# Side-chain edits at the interface of a nanobody and a polyketide cyclase/dehydrase

The starting design was a nanobody that sat against its target, a polyketide cyclase/dehydrase, mainly through CDR3, with support from CDR1, CDR2 and the framework. All structures and binding effects described here, however plausible, were computed rather than measured.

Target sequence: MSSLHEVRHVSVSIARAPAEVYAFASNPENLPRWATGLAGTIANVGGAWIADSPAGRVTVRFVERNTLGVLDHEIVLASGATIHTPMRVVPNGSGSEVTLTLFRLEGVSDERFSEDARWVEKDLNALKRLLER

Starting design: QVQLVESGGGMVQPGGSLRLSCAASGFTFSDYDMSWVRRAPGKGPEWVSTIKGNSGDTYYADSVKGRFTISRDNAKNTLYLQMNSLKPEDTALYYCARVDSINSFFFAASHWGQGTQVTVSS

This is the structural model for those sequences.
Amino acid sequence: MSSLHEVRHVSVSIARAPAEVYAFASNPENLPRWATGLAGTIANVGGAWIADSPAGRVTVRFVERNTLGVLDHEIVLASGATIHTPMRVVPNGSGSEVTLTLFRLEGVSDERFSEDARWVEKDLNALKRLLER
Amino acid sequence: QVQLVESGGGMVQPGGSLRLSCAASGFTFSDYDMSWVRRAPGKGPEWVSTIKGNSGDTYYADSVKGRFTISRDNAKNTLYLQMNSLKPEDTALYYCARVDSINSFFFAASHWGQGTQVTVSS
């Protein structure tokens, strides 16, 4: 019997057109430029995007590129477990709003969930700063 | 505030064993998955092993499977790595790392210890 998960929506407003924001954020090669704290690399290996992390080697899968601003992605952990992360780029006036939906998964403490949200906020702000240069 | 202090490194001959420890403080240790990551001379970080905080499930890089055993003692806030059948290729600086976010696998560098050197040579 599963209940609803606690959720946080983390967002940032970016003073750039949605098509520009989407083109940048949908390209996995750009992840190291805005994902804070990354010391490793990301590489395309046989059509899959692979990165090394302290949580192990992970595969990043984005949803098929689209015109709807959908940037949903999956992170496949070394264990084989898959984390689905909804993400959107939508218009905000002449600019964009980028939103990531964070679900509190089983066993995640209040402290860890709050830290996850803080890291996501840091990443989204790094994306904003990069694009608004 | 988060502190991770590695110890137990040293020089050992091929085929030998070492046990690494990592003392953790400044956070609720049992809430976090913990990893060992190593950096060989002139190379970037290489993931070695992870142990989950809640289930205790363990995961290993292929290069160390069957030789290394990760464990934790939540009562002592301590992470361990038992390294057996050591090879020259295992020579590296070994870091204890806290896994901070499941949605952000790129954050590893923000909560590392100083590392403990393991040197495997005859």

Numbering is sequential along each chain and follows no antibody scheme. The binder's Tyr32, Asp33, Arg98, Asp100 and Ser101 lined a charged target helix bearing Arg112, Glu115, Asp116 and Trp119. Its Phe105 and Phe106 reached hydrophobic side chains, while its Trp47, Val99 and Trp112 rested on the target loop around Pro54.

1. The variant with threonine in place of Phe27 was predicted to bind about as well as the starting design. This CDR1 ring had only grazed target Glu111, and threonine made no lasting contact, so there was probably little to lose. The starting sequence remained the working design.

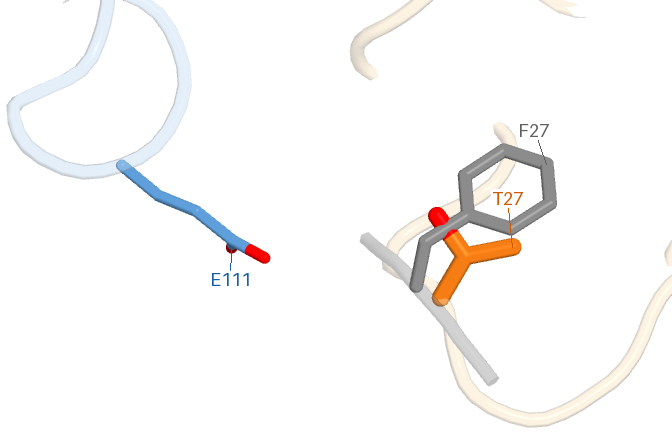
Threonine (orange) in place of Phe27 (gray), with target Glu111 in blue. Here and below, any dashes link polar atoms that lie close in one sampled model; the text goes by what most predictions agree on, which may be fewer bonds.

2. In modelled binding, the variant with glycine in place of Asp100 was essentially unchanged, and it was not kept. The CDR3 aspartate had leaned on target Trp119, whereas glycine only brushed the helix. The binder's Ile102 gained contacts with target Ala55 and Leu77, which may have offset the loss.

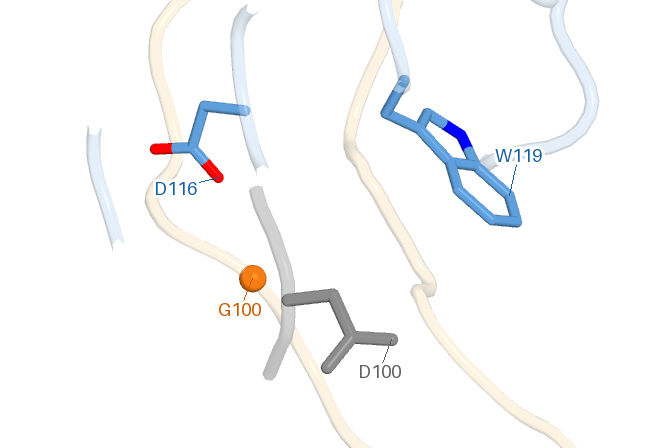
Glycine in place of Asp100, with target Asp116 and Trp119.

3. When the binder carried glutamine in place of Tyr32, its predicted affinity fell. The CDR1 tyrosine had lain against target Arg112, and the loss of that pairing of aromatic ring and arginine is a plausible cause. The variant could not be placed reliably, however, so its contacts were unknown. Tyrosine stayed.

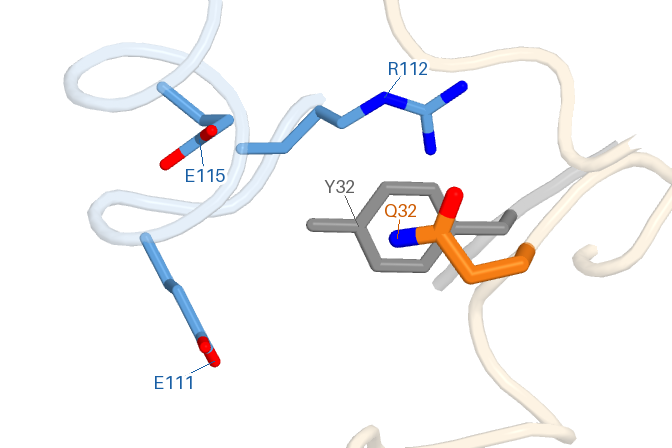
Glutamine in place of Tyr32, with target Glu111, Arg112 and Glu115.

4. Leucine in place of His111 was computed to be inconsequential. Neither side chain held a steady target contact from this position at the end of CDR3. The binder's Phe106 gained a contact with target Trp34 without evident benefit, and the edit was dropped.

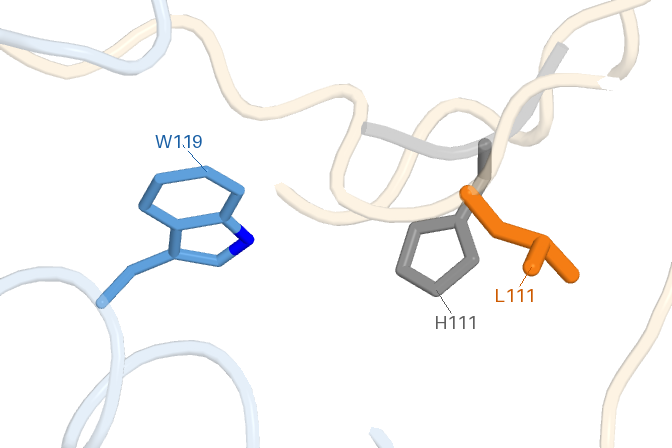
Leucine in place of His111, with target Trp119.

5. The prediction for glycine in place of Phe107 was improved binding. The CDR3 ring had pressed against target Asp123, an unpromising partner for a hydrophobic group. Glycine skimmed target Gly37, Leu38 and Pro54, and the binder's Phe105 gained a contact with target Ala35. Removing the bulky ring may have let the loop settle better. This became the working design.

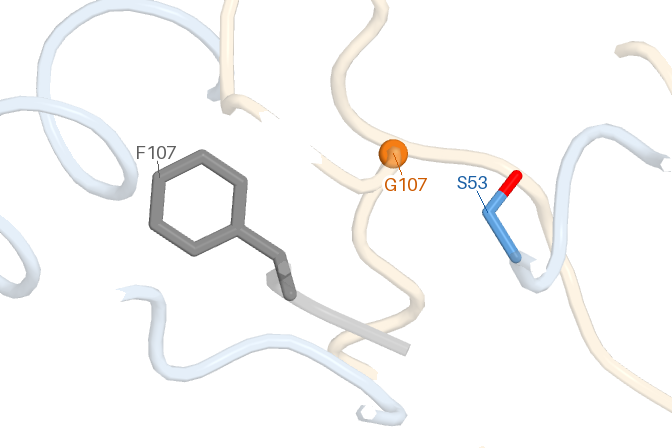
Glycine in place of Phe107, with target Ser53 and the old binder laid onto the new pose.

6. The variant with histidine in place of Phe106 and glutamine in place of Ala109 was predicted to bind worse. Phe106 had nestled among target Leu31, Ala35, Ile42 and Ala51, and Ala109 against target Pro54. Both CDR3 edits brought polar groups to nonpolar surfaces, but with no dependable pose and no separate test, neither could be singled out. Both were discarded.

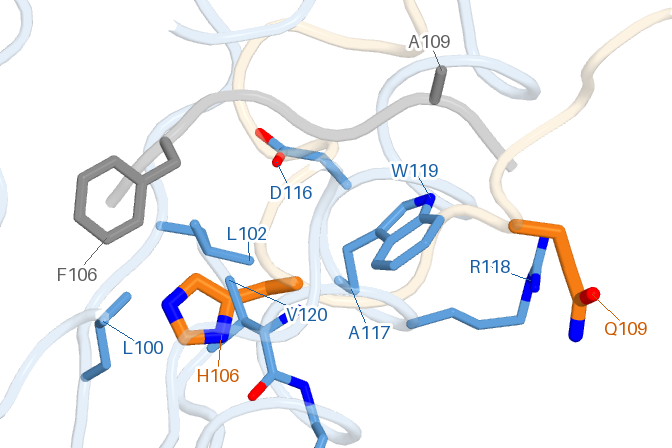
Histidine in place of Phe106 and glutamine in place of Ala109, laid onto the earlier pose, with target Leu100, Leu102 and Asp116 through Glu121.

7. In modelled binding, the variant with glycine in place of Ser110 was improved, and it became the working design. The CDR3 serine had rested on target Trp119, which glycine scarcely reached. No new contact explained the gain, although extra room or backbone freedom might have helped.

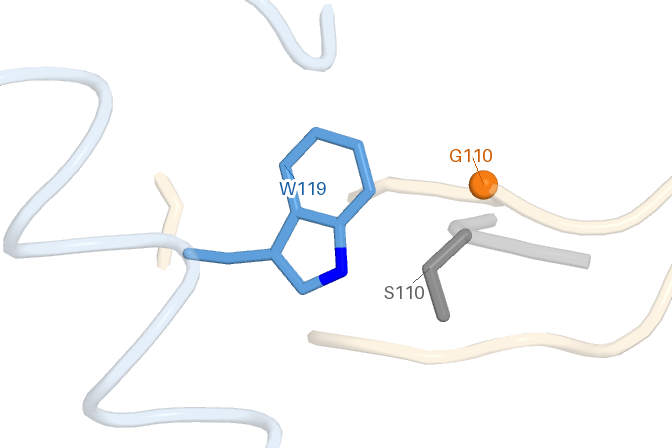
Glycine in place of Ser110, with target Trp119.

8. With isoleucine in place of Phe105, the binder's expected affinity fell. In the working design this CDR3 ring occupied a largely hydrophobic pocket formed by target Leu31, Trp34, Ala35, Phe62, His73 and Met87. Isoleucine retained only Trp34, and the binder's Phe106 lost target Ala51. The smaller side chain apparently filled the pocket poorly in this version of the loop, and it was not adopted.

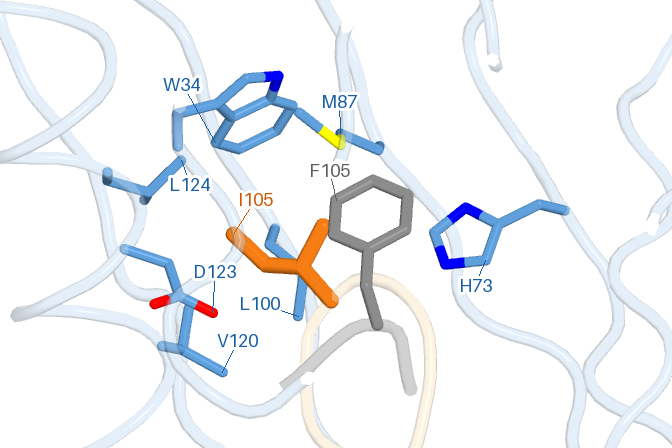
Isoleucine in place of Phe105, with target residues including Trp34, His73, Met87 and Leu100.

9. Valine in place of Gly110 was computed to be detrimental. Where glycine had lightly touched target Trp119, valine met target Gly37, Leu38 and Pro54, and the binder shifted. Despite new hydrophobic contacts, its Asp31 and Tyr32 lost their hold on target Arg112, and its Tyr59 left target Ser79. The branched side chain seemed to fit only at the expense of the wider interface, so glycine stayed.

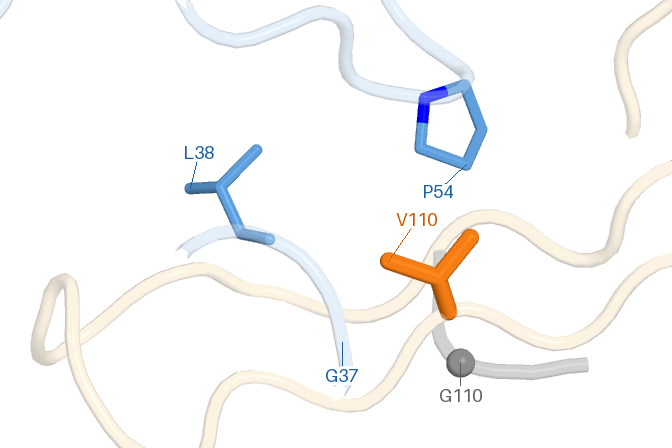
Valine in place of Gly110, with target Gly37, Leu38 and Pro54 and the old binder laid onto the new pose.

10. The prediction for leucine in place of His111, now tested on the working design with Gly107 and Gly110, was reduced binding. Histidine had just reached target Glu115, while leucine made no steady contact. The salt bridge from the binder's Arg98 to that glutamate disappeared, as did hydrogen bonds from its Asn103 and Ser104 to target Asp116 and Asp123. Histidine was retained, and in this setting it may have supported its neighbours.

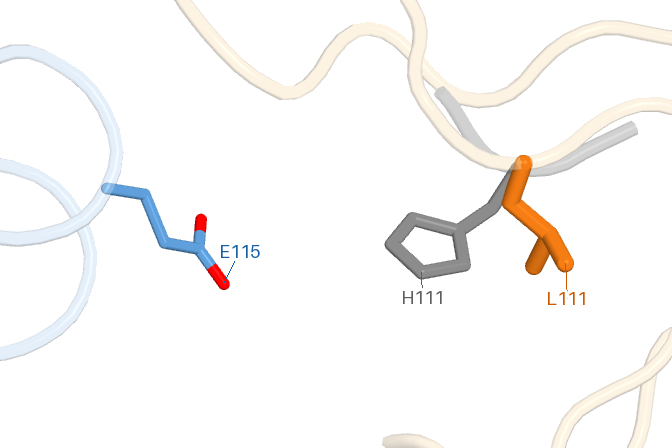
Leucine in place of His111, with target Glu115.

11. The variant with glutamate in place of Tyr32 was predicted to bind far worse and was rejected. Tyrosine had lain against target Glu111 and Arg112, hydrogen bonding to the former. No trustworthy pose emerged for the variant. Like glutamine, glutamate removed the ring, and its negative charge near target Glu111 probably added repulsion.

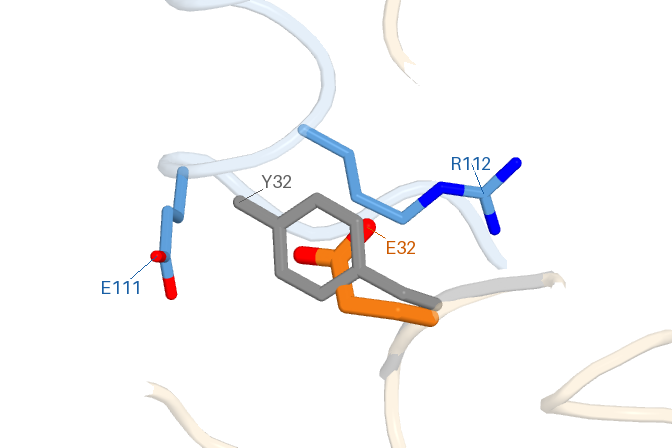
Glutamate in place of Tyr32, laid onto the earlier pose, with target Glu111 and Arg112.

12. In modelled binding, the variant with arginine in place of Tyr59 was impaired. The CDR2 tyrosine had covered target Ala78 and Ser79, whereas arginine kept only Ser79, and CDR3 lost contacts with target Glu115 and Asp116. A flat ring presumably suited these small, uncharged loop residues better than a flexible cation. Tyrosine was kept.

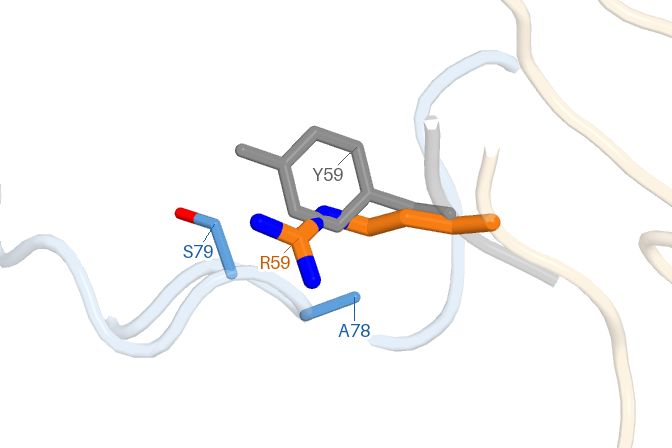
Arginine in place of Tyr59, with target Ala78 and Ser79.

13. When the binder carried serine in place of Asp100, its predicted affinity fell sharply. Aspartate had lain against target Trp119 and, despite their like charges, Glu115. Serine only grazed the helix, and the binder's Ser101 and Asn103 lost contacts there too. Because glycine had been tolerated in the starting design, reliance on aspartate may have arisen as the loop changed. The edit was dropped.

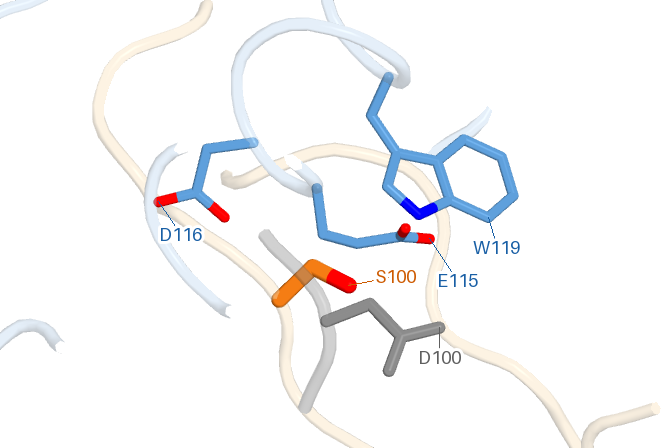
Serine in place of Asp100, with target Glu115, Asp116 and Trp119.

14. Glycine in place of Ser101 was computed to be detrimental. The CDR3 serine had hydrogen bonded to target Asp116 and rested on target Trp119, while glycine kept only a faint contact with the aspartate. The binder's Ser104 also lost its bond to target Asp123. New contacts elsewhere apparently could not make up for the missing hydroxyl, and serine stayed.

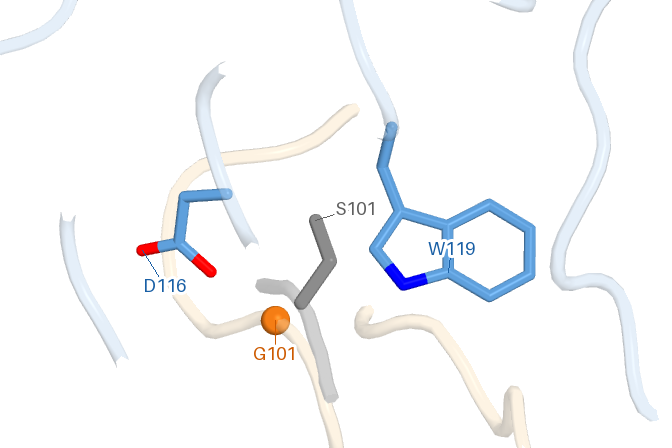
Glycine in place of Ser101, with target Asp116 and Trp119.

15. The prediction for isoleucine in place of Phe105 together with valine in place of Gly107 was improved binding, and both edits were carried forward. Isoleucine gave up some of the ring's contacts but met target Trp34, Met87, Leu100 and Asp123, with a backbone hydrogen bond to target His73. Valine sat on target Ser53 and Pro54, where glycine had made little contact. The binder's Ile102 and Asn103 gained the target's strands at Leu77, Ile83 and Phe103, while Asn103 left target Leu102 and Asp116. Isoleucine alone had harmed this same working design, so valine made the difference, perhaps by repositioning the loop. Valine was not tested alone.

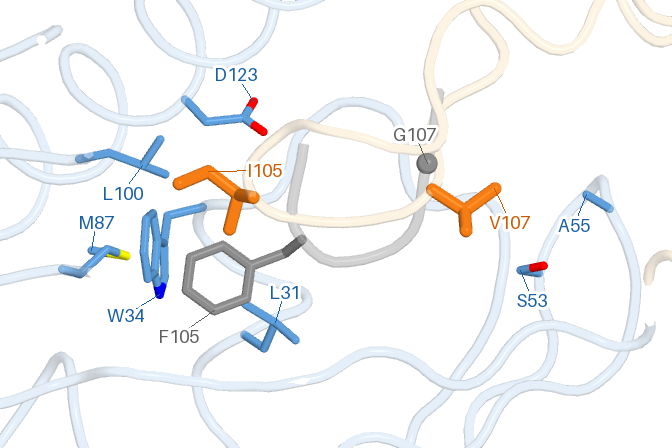
Isoleucine in place of Phe105 and valine in place of Gly107, with target residues including Trp34, Ser53, Met87, Leu100 and Asp123.

16. The variant with tyrosine in place of Asp33 was predicted to bind better and became the working design. This CDR1 aspartate no longer made its original salt bridge, and both it and tyrosine merely brushed target Arg112. The binder's Tyr32 gained a contact with target Glu115, while its Ala108 and Ala109 lost target Gly37. These mixed changes did not clearly explain the gain.

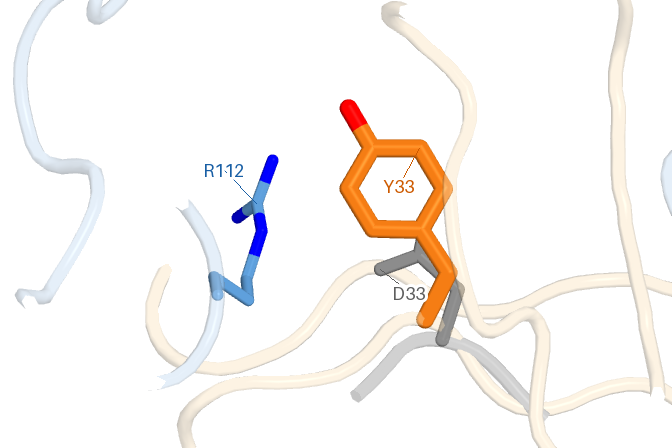
Tyrosine in place of Asp33, with target Arg112.

17. In modelled binding, the variant with isoleucine in place of Lys52 was essentially unchanged. Neither side chain engaged the target steadily from this CDR2 position, which probably explains why losing the charge mattered little. The edit was not kept.

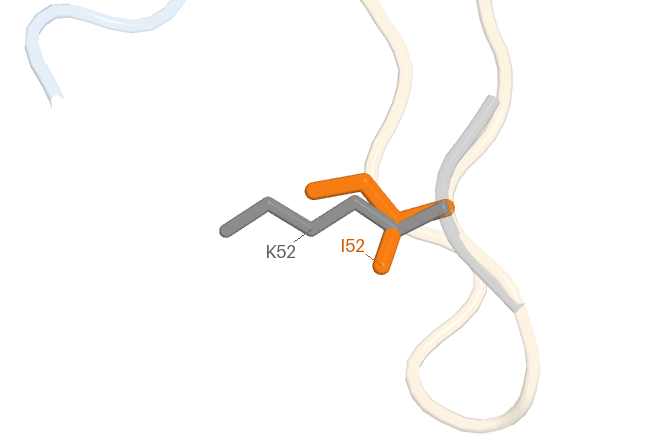
Isoleucine in place of Lys52, with no target residue near enough to draw.

The best design overall was variant 16, which differed from the start by Tyr33, Ile105, Val107 and Gly110. It was predicted to bind far better than the starting design, and its interface was modelled with confidence.

Final design: QVQLVESGGGMVQPGGSLRLSCAASGFTFSDYYMSWVRRAPGKGPEWVSTIKGNSGDTYYADSVKGRFTISRDNAKNTLYLQMNSLKPEDTALYYCARVDSINSIFVAAGHWGQGTQVTVSS

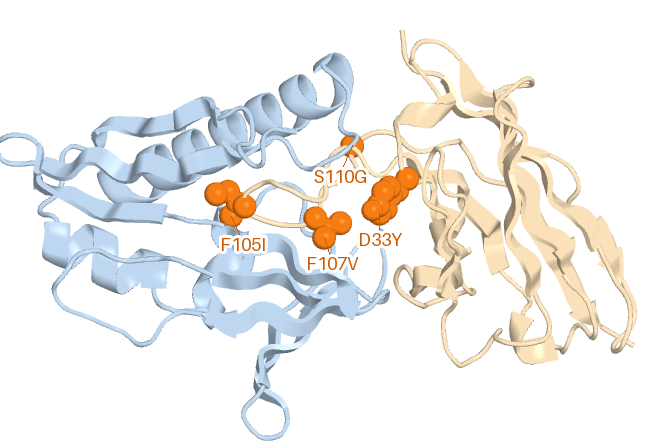
The final complex, with the target pale blue, the binder pale orange and the side chains that differ from the start as orange spheres.

Along the target's charged helix, the predictions favored an aromatic ring at binder position 32 against target Glu111 and Arg112, and a small hydrogen-bond donor at 101 for target Asp116. In the edited loop they also favored keeping the binder's Asp100, which finally engaged target Arg118 and Trp119, and its His111, which seemed to support the salt bridge from its Arg98 to target Glu115. Tyrosine was preferred to aspartate at 33, for unclear reasons.

On the hydrophobic surfaces, they favored nonpolar side chains at binder positions 105 to 107, chosen together: isoleucine for the target's Trp34 pocket provided that valine covered target Pro54, with phenylalanine retained between them. They also favored glycine at 110 and a flat ring at 59 beside target Ser79. They disfavored glutamine or glutamate at 32, arginine at 59, serine at 100 in the edited loop, glycine at 101, a bulky ring at 107, valine at 110, and polar replacements made jointly at 106 and 109.